Student: A phenylalanine in a loop marks this site on SoxZ, a sulfur oxidation protein from Campylobacterota.

The target is: MAKMKIKAKEKGGVVKVKAMFTSLMADKEESIKKGIKPEYIKYIVAKVNDAVVFEVSTSGFMSENPLVKFKFNGKSGDEITFTTIDNNEKTETGSEKIK

The starting nanobody is: DVQLVESGGGLVQAGGSLRLSCAASGFTSSSSIMYWGRQAPGKGREWVSGISRGDVGQAYASSVKGRFTISRDNAKNTLYLQMNNLKPEDTALYYCAKAVLDGGRYYDYWGQGTQVTVSS

Modelled complex:
Amino acid sequence: MAKMKIKAKEKGGVVKVKAMFTSLMADKEESIKKGIKPEYIKYIVAKVNDAVVFEVSTSGFMSENPLVKFKFNGKSGDEITFTTIDNNEKTETGSEKIK
Amino acid sequence: DVQLVESGGGLVQAGGSLRLSCAASGFTSSSSIMYWGRQAPGKGREWVSGISRGDVGQAYASSVKGRFTISRDNAKNTLYLQMNNLKPEDTALYYCAKAVLDGGRYYDYWGQGTQVTVSS
């Protein structure tokens, strides 16, 4: 299960977002010892009011914690929701109020 | 048909800089999710950096954060990777890719790559 650290702040109608995604799985070596496929994020999408405001592929074989940065036109008080898809097709969601 | 052609690789000393280019054809780069990956000799592939549709944001692997910058020039349909403070560990074949997520399915198209060699 991925852990999301989301910061979103609006100034003058522009929201700046910084997010870090951390896998809770053991490292790759530990997963292989247990005979399970390592988990890592391959796709990240963010929505506000059901509209996609950001999406990116991390299409990797790595368990690294991607740092995501973007900006979009929005306002404080709205909610930004992130969805991640991992290499096992599992999804996780996390949300934050825009400050 | 989708084509991706990388260029700008070469030999550079540690601490140096290079800018890689990826000329895209057969699709509009600015409306696509794209990324750079790399593969060192005898190693598995590694994701490096990605850029969102419409250039609203970017993502970076922790190993290159603060040193690499992804961007694109939509008038030229070209993706860039600016690589600063290069290290011998950055030596790899660098390739760009177009990522597609359609109905929950993920797949990508890859270029042939451009070699970057960082000497100490």
């Amino acid at each position: 299960m991925a852990k999301m650290k989301i910061k979103a702040k609006e100034k003058g109608g522009v929201v700046k977002v910084k997010a870090m995604f951390t896998s809770l799985m053991a490292d790759k070596e530990e997963s292989i010892k247990k005979g399970i496929k390592p988990e890592y994020i391959k796709y990240i999408v963010a929505k506000v009011n059901d509209a996609v405001v950001f999406e990116v592929s991390t299409s990797g074989f790595m368990s690294e914690n991607p740092l995501v940065k973007f900006k979009f036109n929005g306002k404080s008080g709205d909610e930004i929701t992130f969805t991640t898809i991992d290499n096992n097709e599992k999804t996780e969601t996390g949300s934050e109020k825009i400050k | 048909d989708v084509q991706l052609v990388e260029s700008g690789g070469g030999l550079v000393q540690a601490g140096g800089s290079l800018r890689l280019s990826c000329a895209a054809s057969g699709f509009t780069s600015s409306s696509s999710i794209m990324y750079w990956g790399r593969q060192a000799p005898g190693k598995g592939r590694e994701w490096v950096s990605g850029i969102s549709r419409g250039d609203v944001g970017q993502a970076y692997a922790s190993s290159v954060k603060g040193r690499f910058t992804i961007s694109r020039d939509n008038a030229k349909n070209t993706l860039y990777l600016q690589m600063n403070n290069l290290k011998p560990e950055d030596t790899a074949l660098y390739y760009c890719a177009k990522a597609v997520l359609d109905g929950g399915r993920y797949y990508d198209y890859w270029g042939q790559g451009t070699q970057v060699t960082v000497s100490s």

How do they meet?

Tutor: With each chain numbered sequentially, rather than by an antibody scheme, that residue is target Phe61, which rests against binder Arg45. The binder's CDR2 region pairs backbones with the target strand from Leu67 to Lys71, while CDR3 lies by target Tyr43. All structures and effects here come from computation, with none measured experimentally.

Student: What does the trial of Tyr106 to Pro in CDR3 show?

Tutor: It is predicted to be tolerated, without gain, so the start remains the template, our running best. Tyrosine lies against target Ser57 and Ser59, hydrogen-bonding to the former, while proline makes no lasting contact. Those interactions seem dispensable.

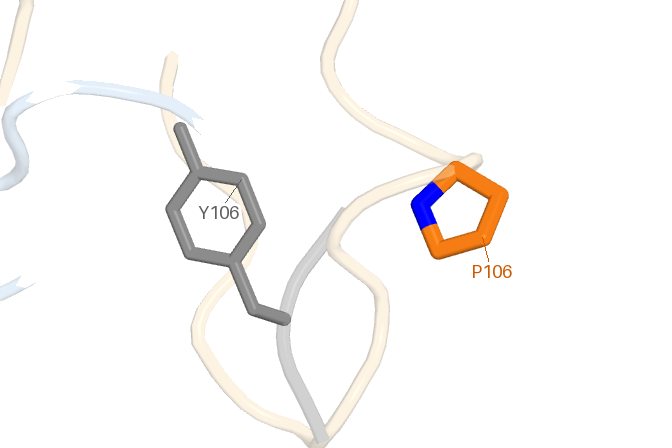
Tyr106 to Pro, with the old side chain gray and the new orange; target residues, blue in close-ups, are too distant to appear here. The close-ups each come from a single predicted structure, whose polar contacts are dashed; the discussion ignores those that don't recur across predictions.

Student: And Tyr106 to Thr?

Tutor: That is superior by the score and becomes the template. Threonine gives up the serine contacts and only grazes target Lys42, so the contacts do not explain the gain.

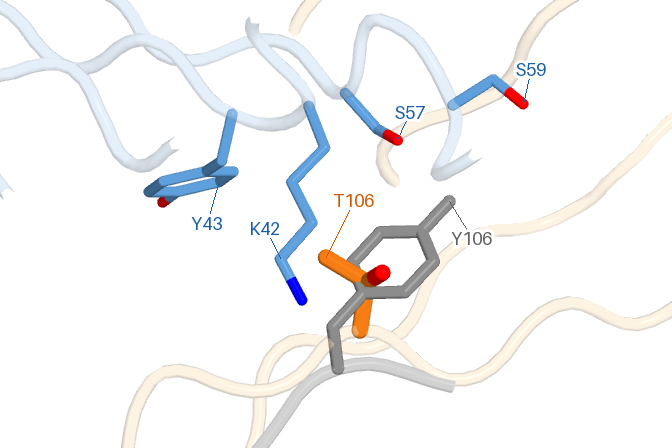
Tyr106 to Thr, with target Lys42, Tyr43, Ser57 and Ser59.

Student: What about Tyr35 to Trp in CDR1, with Arg105 to Asp in CDR3?

Tutor: Predicted binding is far weaker. In the template, Tyr35 brushes target Ser57 and Ser59, and Arg105 has no stable partner. The variant cannot be placed reliably, leaving open whether the larger ring or the reversed charge is responsible.

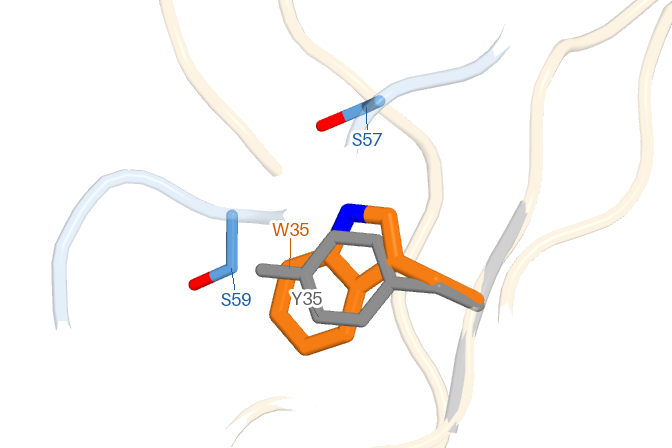
Tyr35 to Trp, overlaid on the template's pose, with target Ser57 and Ser59.

Student: Tyr35 to Leu, with Gly57 to Tyr in CDR2?

Tutor: The predicted effect is strongly negative, and the pose is uncertain. Binder Gly57 sits lightly against target Phe54, Lys69 and Phe70, where a ring may not fit. Losing the aromatic side chain at 35 could also matter.

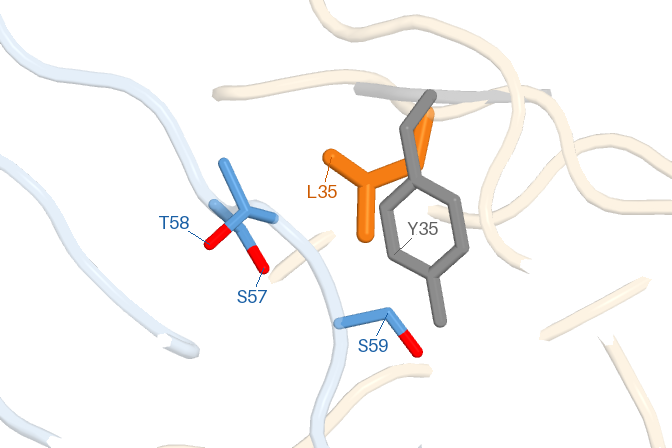
Tyr35 to Leu, overlaid on the template's pose, with target Ser57, Thr58 and Ser59.

Student: How do Ile51 to Phe and Ser52 to Tyr fare in CDR2?

Tutor: Together they are far inferior by the score, with no dependable pose. Before the edits, Ile51 just reaches target Val56, and Ser52 rests on target Phe54. Two added rings may crowd that strand.

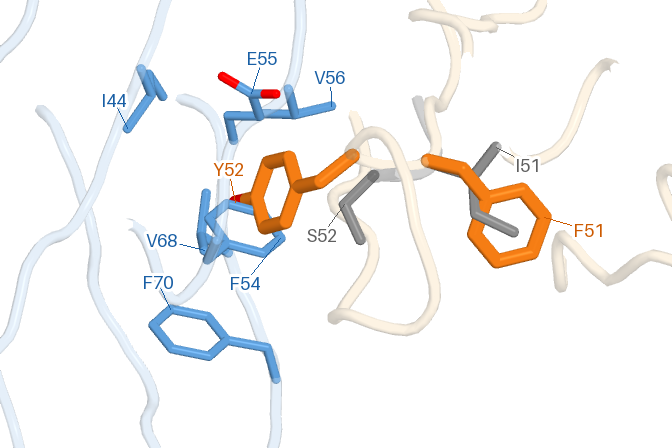
Ile51 to Phe and Ser52 to Tyr, overlaid on the template's pose, with target Phe54, Glu55 and Val56.

Student: Ala59 to Tyr in CDR2, with Gly104 to Pro in CDR3?

Tutor: The pair is predicted to be very damaging, and its placement is unresolved. Ala59 tucks against target Val56 and Val68, while Gly104 skims target Lys42 and Glu89. Tyrosine might overfill the space by the valines, or proline might distort CDR3.

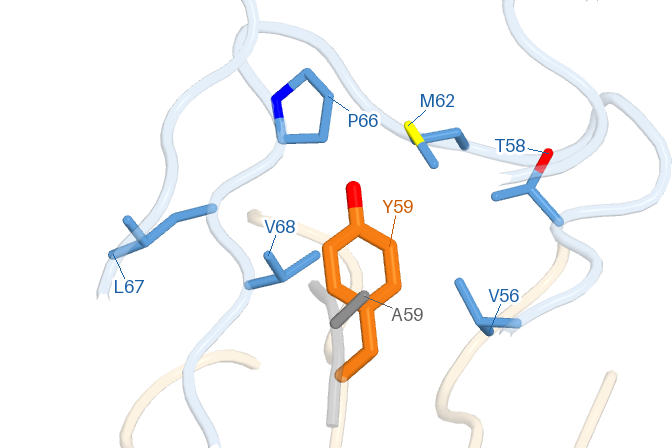
Ala59 to Tyr, with target Val56, Met62, Pro66 and Val68.

Student: What happens with Ala99 to Phe in CDR3?

Tutor: Predicted binding is stronger, and Phe99 joins Thr106 in the template. Alanine scarcely reaches target Ser57, whereas phenylalanine lies against both Ser57 and Tyr43. Covering more of that aromatic patch probably helps.

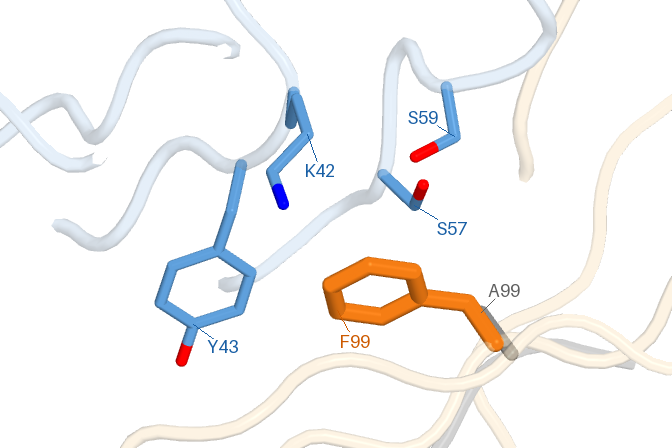
Ala99 to Phe, with target Lys42, Tyr43, Ser57 and Ser59.

Student: And Gln58 to Glu in CDR2, with Phe99 to Val?

Tutor: The predicted effect is positive, and both edits enter the template. Glu58 keeps the backbone hydrogen bond to target Lys69. Val99 retains target Ser57 but loses Tyr43, and binder Arg53 loses some packing against target Glu55. A negative charge near Lys69 may compensate, though no salt bridge to it appears and neither edit is isolated.

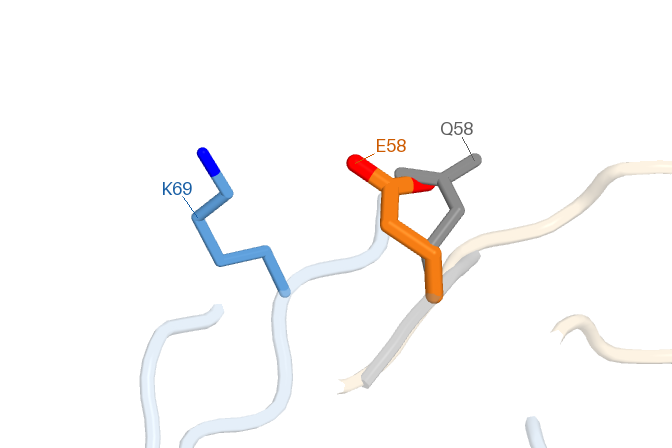
Gln58 to Glu, with target Lys69.

Student: What does Tyr35 to His do?

Tutor: It makes predicted binding much weaker. In this template Tyr35 meets target Ser59 and Phe61; histidine keeps only Ser59, and binder Ile33 loses target Tyr43. The smaller, more polar ring seems a poor partner for the phenylalanine loop.

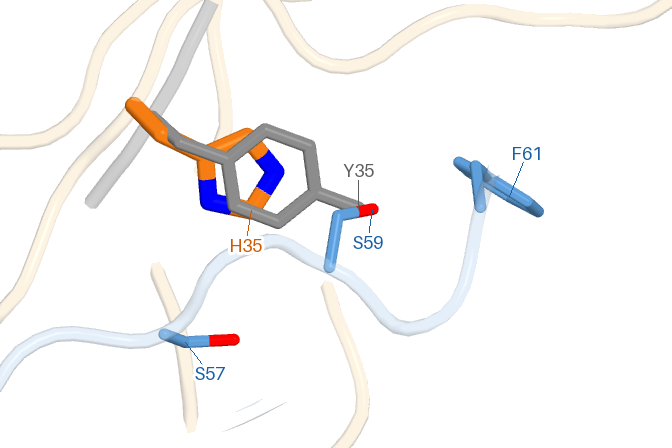
Tyr35 to His, with target Ser57, Ser59 and Phe61.

Student: Ile51 to Ser, with Ala59 to Met?

Tutor: This trial is far inferior by the score. Position 51 still grazes target Val56, while methionine extends beyond the two valines to target Ile44, Met62 and Pro66. Hydrogen bonds appear elsewhere, but binder framework residue Trp47 loses its own to the backbone of target Ser57. Methionine may wedge the interface out of its preferred fit, although removing isoleucine could also unsettle CDR2.

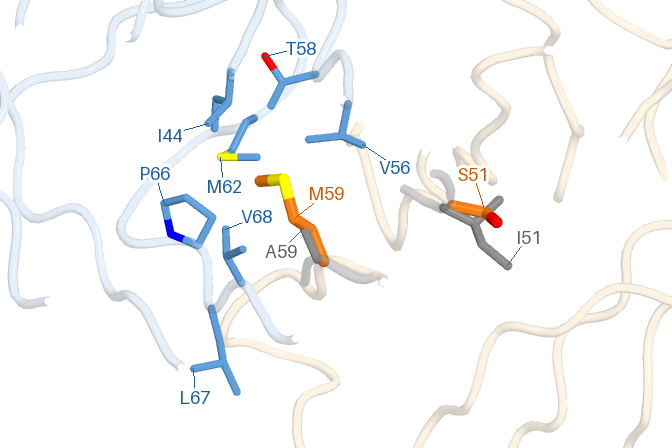
Ala59 to Met and Ile51 to Ser, with target Ile44, Val56, Met62, Pro66 and Val68.

Student: What if Thr106 goes back to Tyr?

Tutor: The predicted effect is about neutral, so threonine stays. A faint contact with target Tyr43 gives way to packing against Lys42. Threonine's earlier advantage apparently depends on the surrounding residues.

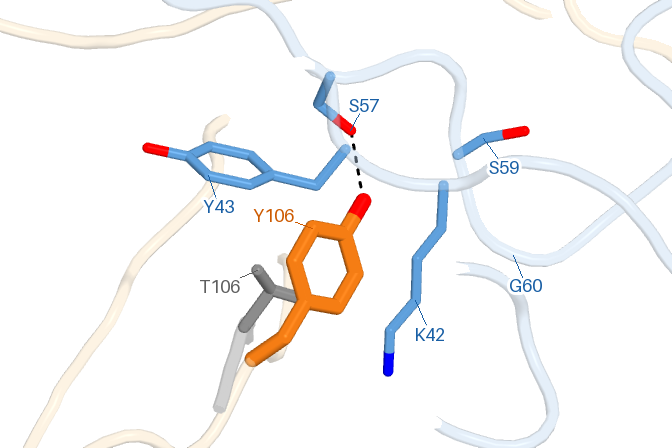
Thr106 to Tyr, with target Lys42, Tyr43, Ser57 and Ser59.

Student: And Glu58 to Leu?

Tutor: It is predicted to be severely damaging. The backbone bond to target Lys69 disappears and the binder shifts, separating its Tyr35 from target Phe61 and breaking Trp47's bond to target Ser57. Glutamine and glutamate both preserve the pairing, suggesting that a polar side chain matters even though the bond uses the backbone.

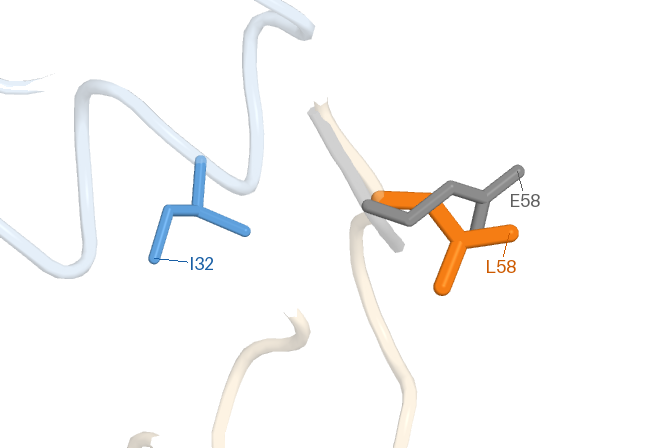
Glu58 to Leu, with the old binder overlaid on the new pose beside target Ile32.

Student: How about Ile33 to Asn in CDR1?

Tutor: Predicted binding is far weaker. Isoleucine spans target Tyr43, Glu55, Val56 and Ser57. Asparagine keeps Glu55 and hydrogen-bonds to Ser57, but loses the others, and binder Val56 loses its backbone bond to target Lys71. The new bond apparently cannot replace broad nonpolar contact.

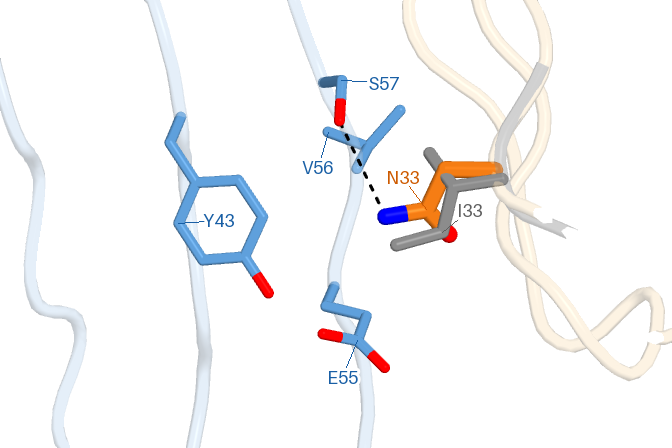
Ile33 to Asn, with target Tyr43, Glu55, Val56 and Ser57.

Student: Gly57 to Asn?

Tutor: That is inferior by the score. Where glycine makes only light contact, asparagine presses on target Phe54 and bonds to the Glu55 backbone. The binder moves, gaining some contacts but pulling its Ile33 off target Val56 and Ser57. Accommodating a side chain here seems to cost packing elsewhere.

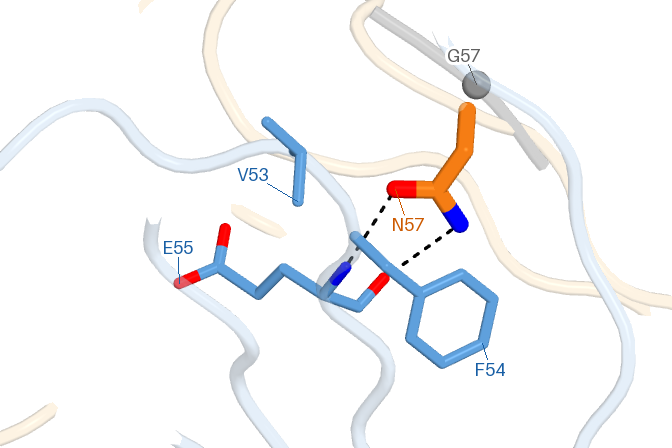
Gly57 to Asn, with the old binder overlaid on the new pose beside target Val53, Phe54 and Glu55.

Student: What about Val99 to Leu with Thr106 to Phe?

Tutor: The pair is predicted to be advantageous and is carried forward. Leucine keeps target Ser57 and adds Tyr43. Phenylalanine lies against target Lys42, Tyr43 and Ile85, where threonine only brushes Tyr43. This shared hydrophobic cover plausibly outweighs the contacts lost between binder Ile33 and target Tyr43, and between binder Tyr35 and Tyr95 and target Phe61. Neither edit can take sole credit.

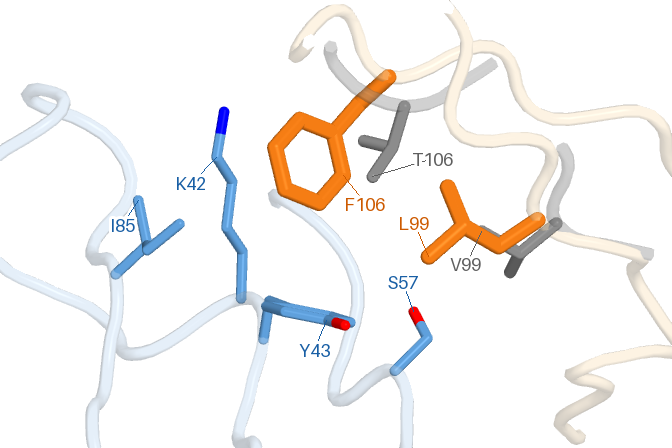
Val99 to Leu and Thr106 to Phe, with target Lys42, Tyr43, Ser57 and Ile85.

Student: And Arg53 to Lys with Gly57 to Met, both in CDR2?

Tutor: The predicted effect is strongly negative, with no trustworthy pose, so the template stands. Arg53 forms a salt bridge with target Glu55. Lysine keeps the charge but changes its reach and geometry, while methionine may crowd the space glycine leaves by target Phe54. Either could contribute.

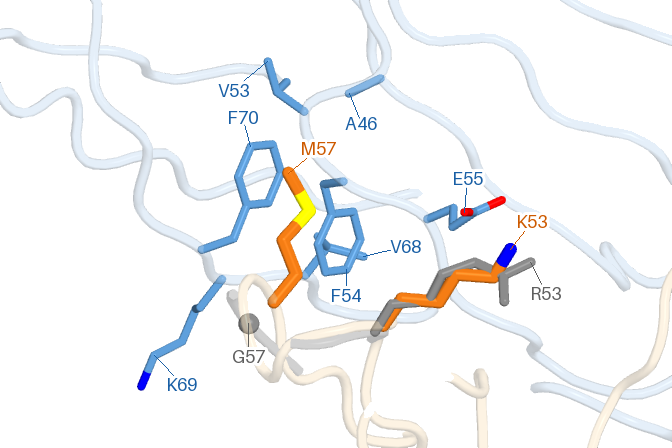
Arg53 to Lys and Gly57 to Met, overlaid on the template's pose, with target Phe54, Glu55, Lys69 and Phe70.

Student: Which design is best overall?

Tutor: The one with Glu58, Leu99 and Phe106. It is far superior to the start by the score, and its interface is confidently predicted.

Its sequence is: DVQLVESGGGLVQAGGSLRLSCAASGFTSSSSIMYWGRQAPGKGREWVSGISRGDVGEAYASSVKGRFTISRDNAKNTLYLQMNNLKPEDTALYYCAKLVLDGGRFYDYWGQGTQVTVSS

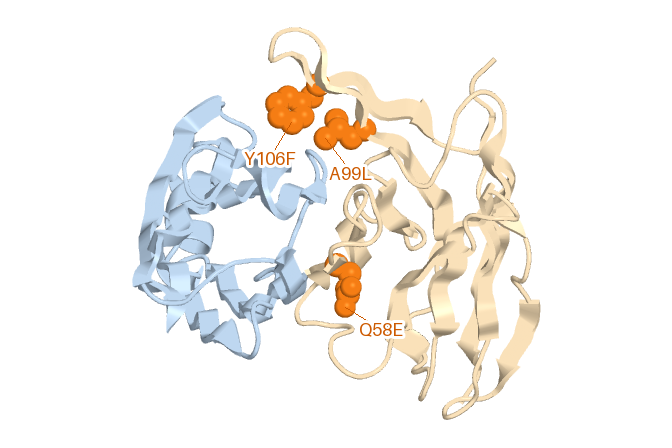
The final complex, with the target pale blue, the binder pale orange and side chains that differ from the start as orange spheres.

Student: So what does this target want from a binder?

Tutor: The predictions favor backbone pairing from binder Val56, Glu58 and Tyr60 to target Lys71, Lys69 and Leu67, with a polar side chain at 58. Along the target strand from Glu55 to Ser57, they favor hydrophobic Ile33, with the best design retaining Arg53's salt bridge and Trp47's hydrogen bond. Binder Tyr35 and Arg45 face the Phe61 loop, and nonpolar Leu99, Leu101 and Phe106 gather around target Tyr43.

They also favor leaving binder Gly57 unchanged and probably keeping Ser52 and Ala59 small, though those two are only varied in paired edits. They disfavor asparagine at 33, leucine at 58 and the replacements tried for Tyr35. Added bulk is predicted to suit CDR3 positions 99 and 106 much better than the closely fitted CDR2.